The target was the transposase IS200-like domain-containing protein from Candidatus Glassbacteria.

Target sequence: MIESYKDLRHRRSLRLPDYDYTAPGAYFVTVCTSMSGNNLGIILAGGEMKINLYGKIVREEWLRAAELRENVELDEFVVMPDHLHGIIILNQAGTVPRAPTLESFSKPTSASLPTIIRYFKAAVTRRIRLTGAKLDQKFWQRGYYKHIIRKTEDINLLREYIIYNPLRRSLSEKS

Starting nanobody, numbered sequentially along the chain: DVQLVESGGGLVQPGGSLRLSCAASESIEDYILMAWYRQGPGEQRELVAVIIGEEMKDYADSVKGRFTISRDNAKNMVYLLMSNLRPEDTAVYYCNRFSKEPWGQGTQVTVSS

Folding the sequences together gives this model.
Amino acid sequence: MIESYKDLRHRRSLRLPDYDYTAPGAYFVTVCTSMSGNNLGIILAGGEMKINLYGKIVREEWLRAAELRENVELDEFVVMPDHLHGIIILNQAGTVPRAPTLESFSKPTSASLPTIIRYFKAAVTRRIRLTGAKLDQKFWQRGYYKHIIRKTEDINLLREYIIYNPLRRSLSEKS
Amino acid sequence: DVQLVESGGGLVQPGGSLRLSCAASESIEDYILMAWYRQGPGEQRELVAVIIGEEMKDYADSVKGRFTISRDNAKNMVYLLMSNLRPEDTAVYYCNRFSKEPWGQGTQVTVSS
Repeated sequence: MIESYKDLRHRRSLRLPDYDYTAPGAYFVTVCTSMSGNNLGIILAGGEMKINLYGKIVREEWLRAAELRENVELDEFVVMPDHLHGIIILNQAGTVPRAPTLESFSKPTSASLPTIIRYFKAAVTRRIRLTGAKLDQKFWQRGYYKHIIRKTEDINLLREYIIYNPLRRSLSEKS
Repeated sequence: DVQLVESGGGLVQPGGSLRLSCAASESIEDYILMAWYRQGPGEQRELVAVIIGEEMKDYADSVKGRFTISRDNAKNMVYLLMSNLRPEDTAVYYCNRFSKEPWGQGTQVTVSS
């Protein structure tokens, strides 16, 4: 994973004056539950995120996104009590450039980021219902946050943010 | 190398408000992540707030609900609006791109008890 990403970063450094819309890149995504609170687990003193049953389902389905699709690589991710942050790397299929992100929502291609997130959210909701849960409301907020990672430096910064997010919340409990 | 200069600190009463500013020497429009840190006397520097893009904001629990991070890309500025200040908020505050080097001089905030 890291060496594969370094190779991608190296190639992008050599070529990036002209970003290729047919070569999907790295994306920072955030997917939020409808309810605030400890829906997916709790952060313990000391910074450990202790996921609950729902958090385990979220983690498993996130990992499955790469297993289901050859063009999907997962970088760092974290399950937080009411959301998930993750970095997804999409490898291209070698076709003509697509419209910008907003138009991608209106004209999705196979294995597009919106399709990946939609299947992920649906799979999680289905599995949660199979545990016997009665969901009076939607489990997930509509949509998700997405940011294209265009600079090599930024992916390392976002990795650090993801890794230290649970610890940061723990440290602020009694500051 | 972008240079980040912090300002807006000062002495303030408990319950008071301050707005910290971070001036960047170049455009920050393409910087996906900007952050504020603070360091109290004898303490390690800690992350206080982060903004990812223009809308994704996150805060240390100790300041959540009291502090607001924002950015103005047209002015190359990042802000930290601090309200309902407490003595434990006393620290040198630093603006950064979520990296450790180089750090600016910071801006001192002192909340008198």

All structures and outcomes here were computer predictions, with nothing measured at the bench.

## Candidate 1: Met56

With tyrosine in place of Met56, in the nanobody's CDR2 loop, the candidate scored above the starting design. Methionine had rested against target Thr30 and His85. Tyrosine kept both contacts, added a hydrogen bond to His85 and reached target Tyr145 as the pose shifted. A broad ring with a polar tip probably suited these polar and aromatic strand residues. This candidate became the baseline.

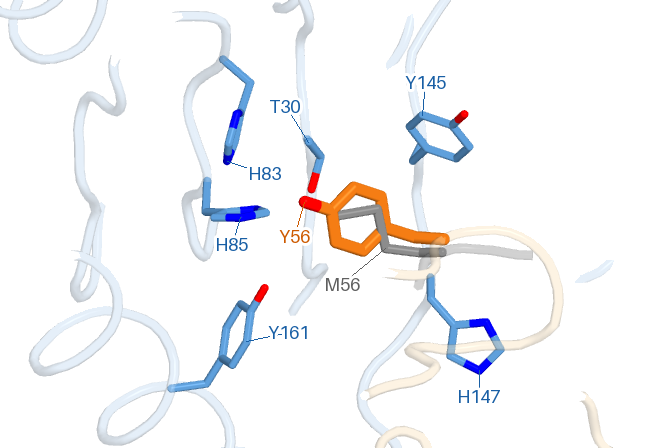
Tyrosine (new side chain, orange) in place of Met56 (old side chain, gray), with target residues including Thr30, His85 and Tyr145 in blue. The close-ups each come from a single predicted structure, whose polar contacts are dashed; a bond that most other predictions lack is treated as absent in the text.

## Candidate 2: Tyr56

Glycine in place of Tyr56 made the modelled interface deteriorate. Without a side chain, the position lost its hold on target Thr30, His85 and Tyr145. The pose moved, and nanobody Arg97 also lost its salt bridge to target Asp154, suggesting that the ring helped seat the whole binder. Tyrosine stayed.

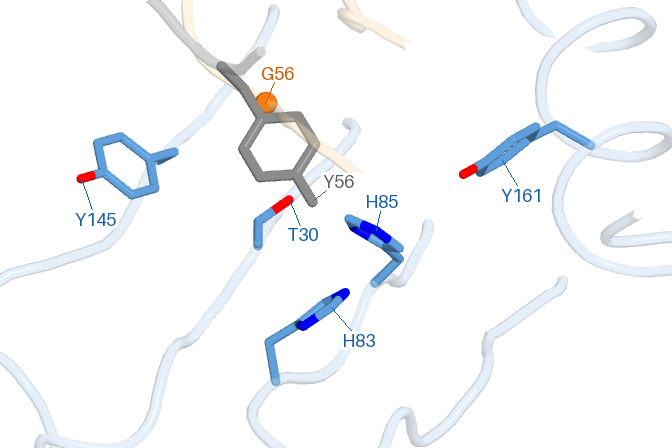
Glycine in place of Tyr56, beside target Thr30, His85 and Tyr145.

## Candidate 3: Lys100

Arginine in place of Lys100, in CDR3, scored about level with the baseline. Both side chains lay against target Leu157, and arginine added a salt bridge to target Glu160. Meanwhile, nanobody Leu33 lost contact with target Leu158, which may have offset the new charge pair. The edit was not carried forward.

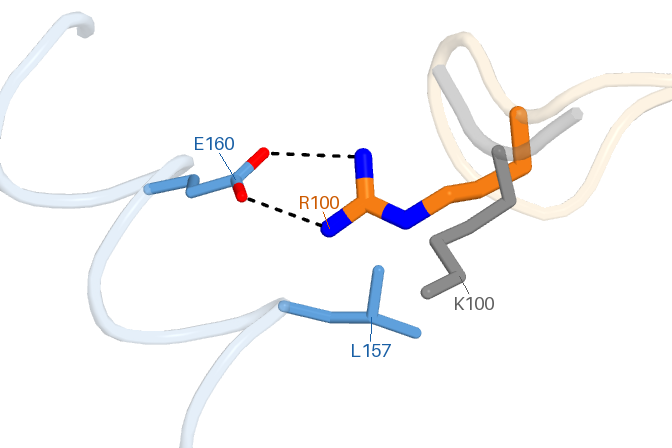
Arginine in place of Lys100, with target Leu157 and Glu160.

## Candidate 4: Gly53

The candidate with leucine in place of Gly53, in CDR2, scored below the baseline. Glycine had only grazed target His147, whereas leucine settled against it. However, the pose shifted and nanobody Phe98 came away from target Arg168. The added bulk may have cost more in overall fit than it gained locally, and glycine was retained.

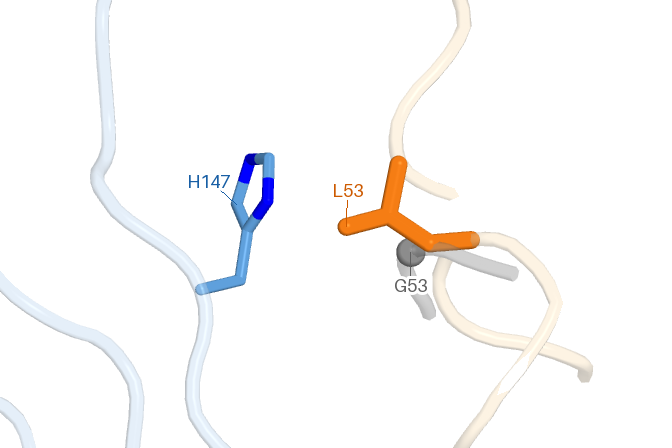
Leucine in place of Gly53, next to target His147.

## Candidate 5: Leu33

With serine in place of Leu33, in CDR1, the modelled interface deteriorated sharply. Leucine had made a hydrophobic contact with target Leu158. The variant could not be placed reliably on the target, so serine's contacts were unknown. A small polar side chain was probably a poor partner for this nonpolar part of the helix. The baseline stood.

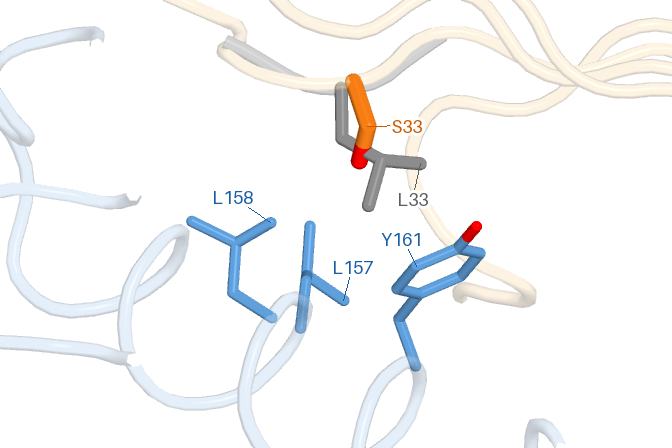
Serine in place of Leu33, overlaid on the baseline pose near target Leu157, Leu158 and Tyr161.

## Candidate 6: Tyr56

Serine in place of Tyr56 scored far below the baseline. It only brushed target Thr30 and Tyr145, and lost both the packing and the hydrogen bond with target His85. In the altered pose, nanobody Ile52 also left target Leu158. A hydroxyl group apparently offered little without the ring's reach and surface, and the edit was dropped.

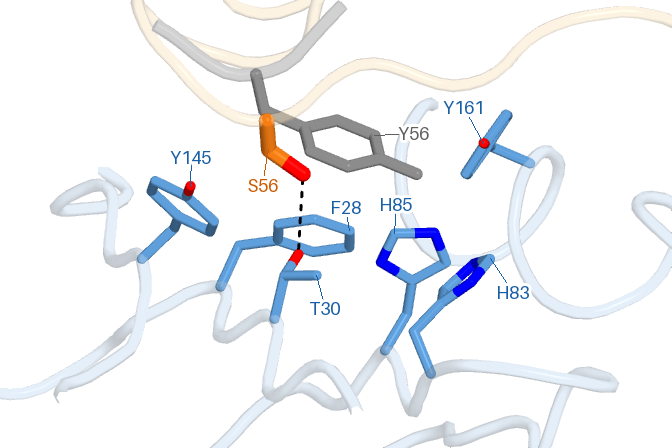
Serine in place of Tyr56, among target residues including Thr30, His85 and Tyr145.

## Candidate 7: Gly53

Aspartate in place of Gly53 caused the modelled interface to deteriorate. It turned a faint contact with target His147 into a hydrogen bond, and nanobody Asp58 gained a salt bridge to target Arg168. Yet the pose shifted, separating nanobody Leu33 from target Leu158 and nanobody Phe98 from target Arg168. Nonpolar and charged replacements had now both fallen short, suggesting that the loop needed glycine's small size or backbone freedom. Gly53 remained.

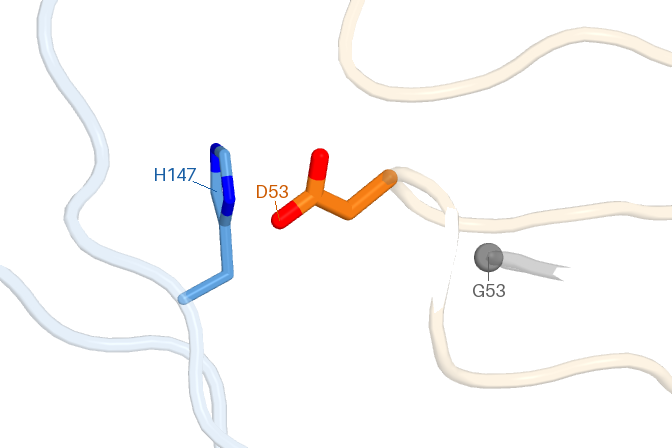
Aspartate in place of Gly53, with target His147.

## Candidate 8: Asp58

With proline in place of Asp58, in CDR2, the candidate scored far below the baseline. Aspartate had formed a hydrogen bond to target Tyr161 and a salt bridge to target Arg169. Proline could make neither and simply leaned on Tyr161. As the pose moved, nanobody Leu33 and Val50 lost packing too. The missing carboxylate and proline's constrained backbone could both have contributed. Aspartate was kept.

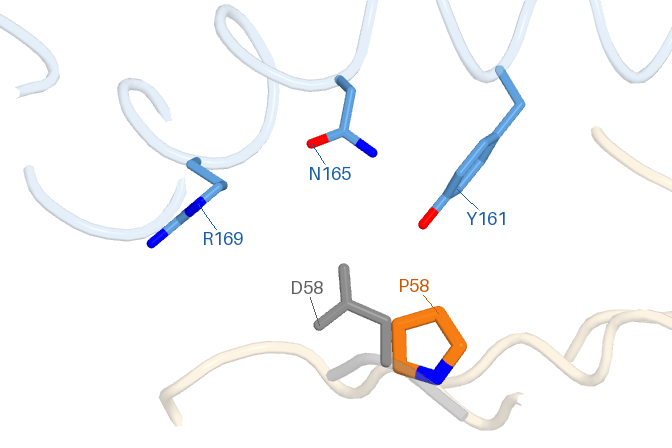
Proline in place of Asp58, near target Tyr161, Asn165 and Arg169.

## Candidate 9: Tyr56

Asparagine in place of Tyr56 made the modelled interface deteriorate severely. In a shifted pose, it hydrogen-bonded to target Thr30 and still met target Tyr145, but lost target His85. A new hydrogen bond evidently could not substitute for the ring, so tyrosine stayed. The contacts did not explain why asparagine and serine fared worse than glycine.

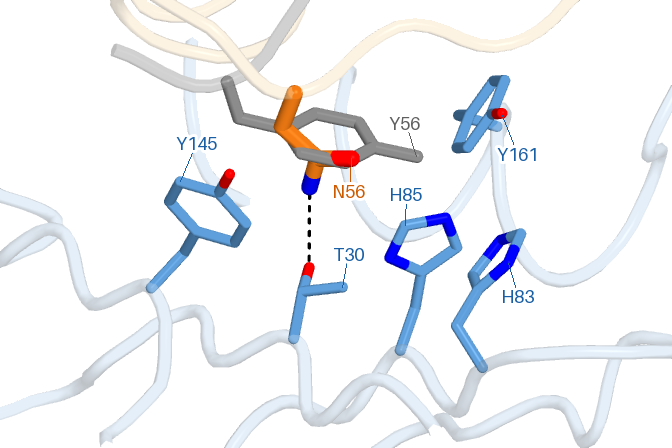
Asparagine in place of Tyr56, alongside target Thr30, His85 and Tyr145.

## Candidate 10: Ile32

Arginine in place of Ile32, in CDR1, scored far below the baseline. Isoleucine had nestled against target His147, Asp154 and Leu158, with its backbone hydrogen-bonded to Asp154. No dependable pose emerged for the variant. Despite the nearby acid, a long charged side chain probably fitted poorly where a compact hydrophobic one had sat. The edit was discarded.

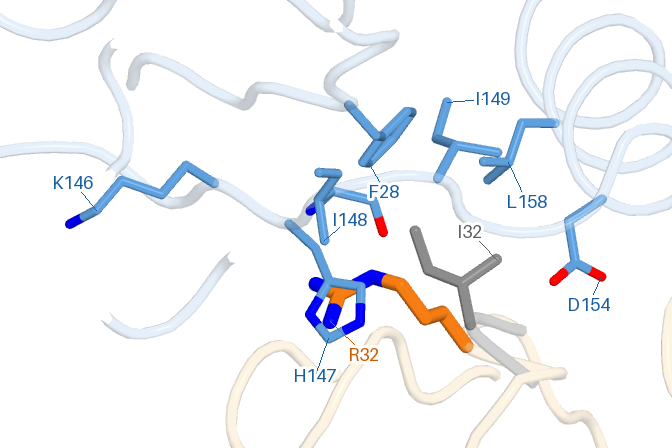
Arginine in place of Ile32, superimposed on the baseline pose near target His147, Asp154 and Leu158.

## Candidate 11: Glu55

With aspartate in place of Glu55, in CDR2, the modelled interface improved. Aspartate preserved glutamate's contact with target Tyr145 and added a hydrogen bond to target His147. Nanobody Ile52 also gained packing and a backbone hydrogen bond with that histidine. Shortening the side chain by one carbon, with no change in charge, seemed to let the loop sit more snugly against the strand. This candidate, carrying Asp55 and Tyr56, became the baseline.

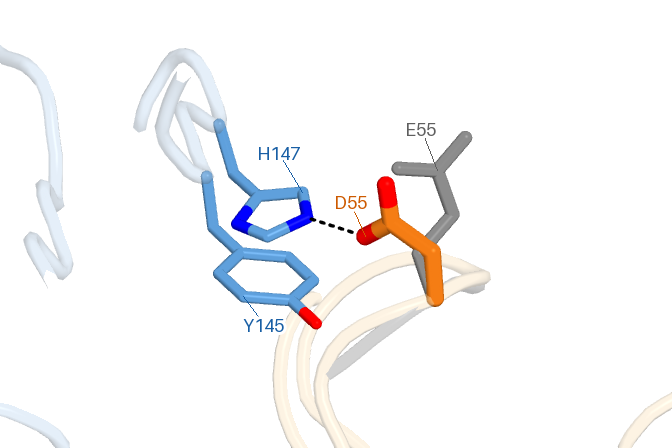
Aspartate in place of Glu55, with target Tyr145 and His147.

## Candidate 12: Phe98

Threonine in place of Phe98, in CDR3, scored below the baseline. Phenylalanine had covered target Glu160 and Tyr161, whereas threonine touched target Leu157. Nanobody Leu33 traded target Leu157 and Leu158 for Tyr161, and nanobody Lys100 lost a salt bridge to target Glu153. The large ring, which was retained, probably helped keep its neighbours aligned along the helix.

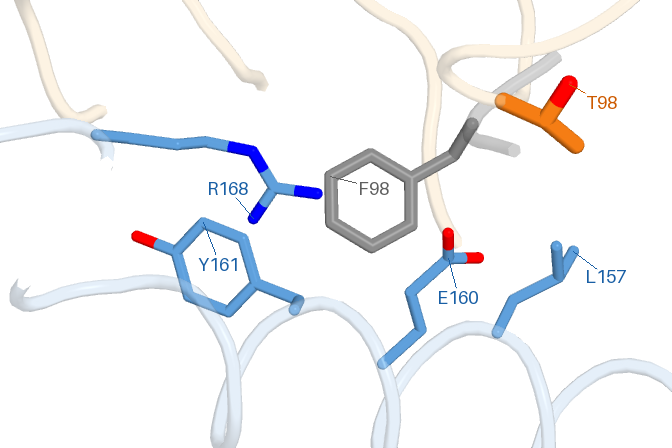
Threonine in place of Phe98, near target Leu157, Glu160, Tyr161 and Arg168.

## Candidate 13: Asp55

With glycine in place of Asp55, the modelled interface deteriorated. The hydrogen bond to target His147 disappeared, leaving only a glancing contact with target Tyr145. Nanobody Ile52 lost packing against target His147 and Leu158, and nanobody Tyr56 lost its hydrogen bond to target His85. Aspartate appeared to steady the surrounding loop, and it stayed.

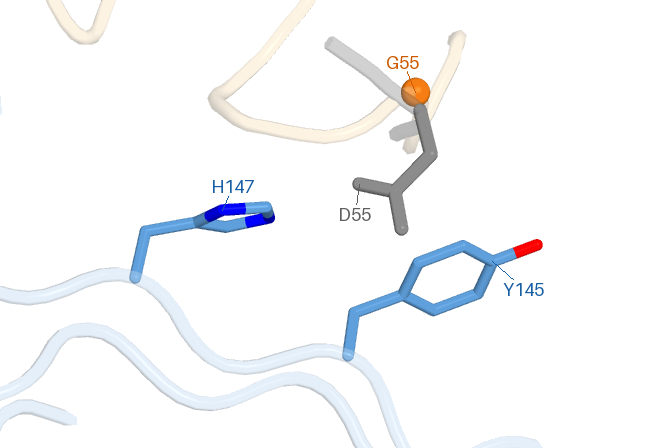
Glycine in place of Asp55, beside target Tyr145 and His147.

## Candidate 14: Arg97

The candidate with methionine in place of Arg97, in CDR3, scored far below the baseline. Arginine had formed salt bridges with target Glu153 and Asp154, while the uncharged methionine merely skimmed target Leu157. Nanobody Leu33 also parted from target Leu157 and Leu158, and nanobody Ile52 lost its backbone hydrogen bond to target His147. Length without positive charge seemed inadequate for this acidic patch, and the edit was set aside.

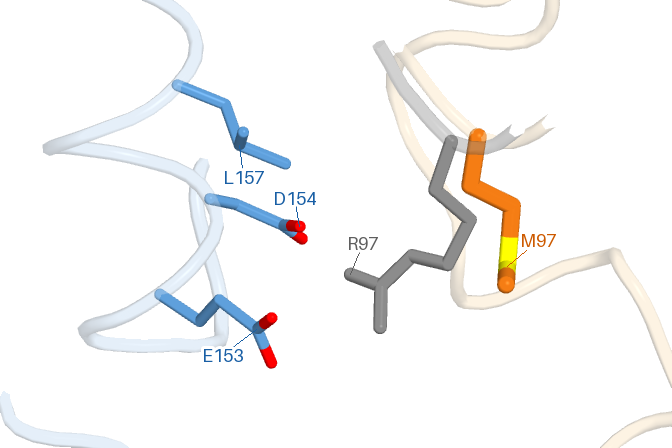
Methionine in place of Arg97, with target Glu153, Asp154 and Leu157.

## Candidate 15: Arg97

Alanine in place of Arg97 scored below the baseline. It too gave up the salt bridges and scarcely reached target Leu157. Nanobody Lys100 lost its pairing with target Glu153, and nanobody Ile52 its packing against target His147. Nanobody Leu33 kept its contacts, perhaps explaining why the drop was smaller than with methionine. Arginine was retained.

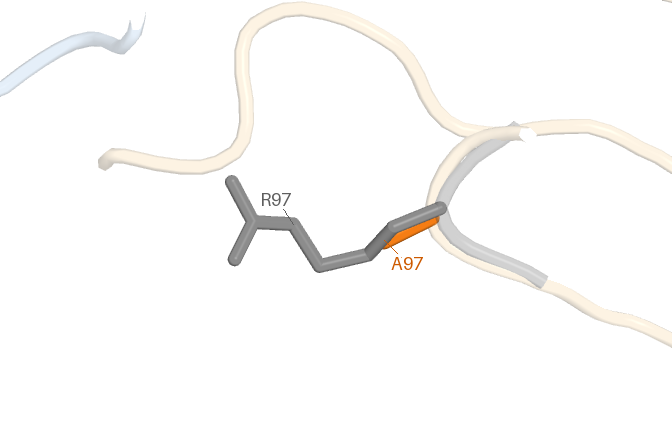
Alanine in place of Arg97, with the previous nanobody overlaid on the new pose and no target residue close enough to draw.

## Candidate 16: Tyr59

With leucine in place of Tyr59, in CDR2, the modelled interface improved. Neither residue made a consistent contact with the target. Elsewhere, nanobody Ile52 lost contact with target Leu158, and nanobody Tyr56 lost its hydrogen bond to target His85, so the contacts did not explain the gain. The edit was carried into the baseline.

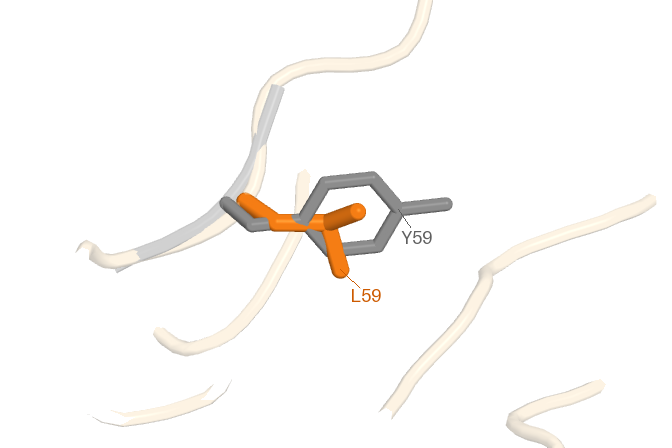
Leucine in place of Tyr59, with the previous nanobody superimposed on the new pose and no target residue near enough to show.

## The resulting design

Candidate 16 was the best overall. It combined Asp55, Tyr56 and Leu59, scored far above the starting design and had a confidently predicted interface.

Final sequence: DVQLVESGGGLVQPGGSLRLSCAASESIEDYILMAWYRQGPGEQRELVAVIIGEDYKDLADSVKGRFTISRDNAKNMVYLLMSNLRPEDTAVYYCNRFSKEPWGQGTQVTVSS

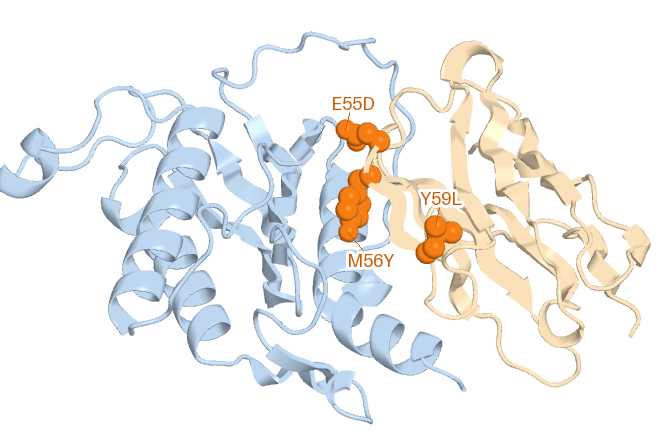
The whole final complex, with the target pale blue, the nanobody pale orange and the side chains that differ from the start as orange spheres.

## What the predictions favored

Against the target's strands, the predictions favored a large aromatic residue at nanobody position 56, covering target Thr30, His85 and Tyr145. Its packing probably mattered more than its hydrogen bond, which the best design lacked. They also favored a short acid at 55, facing target His147, and glycine at 53. Leucine was preferred to tyrosine at 59, for no evident reason.

Along the target's helical surface, they favored hydrophobic side chains at nanobody positions 32 and 33, around target Leu158, and an aromatic ring at 98, over target Glu160 and Tyr161. Complementary charges flanked this packing, with nanobody Arg97 by target Glu153 and Asp154, and nanobody Asp58 by target Arg169.

The predictions disfavored small residues at 56 or 98, glycine at 55, added bulk at 53, polar or charged replacements at 32 and 33, proline at 58 and loss of the positive charge at 97. An extra hydrogen bond or salt bridge brought no predicted benefit when existing packing was lost along with it.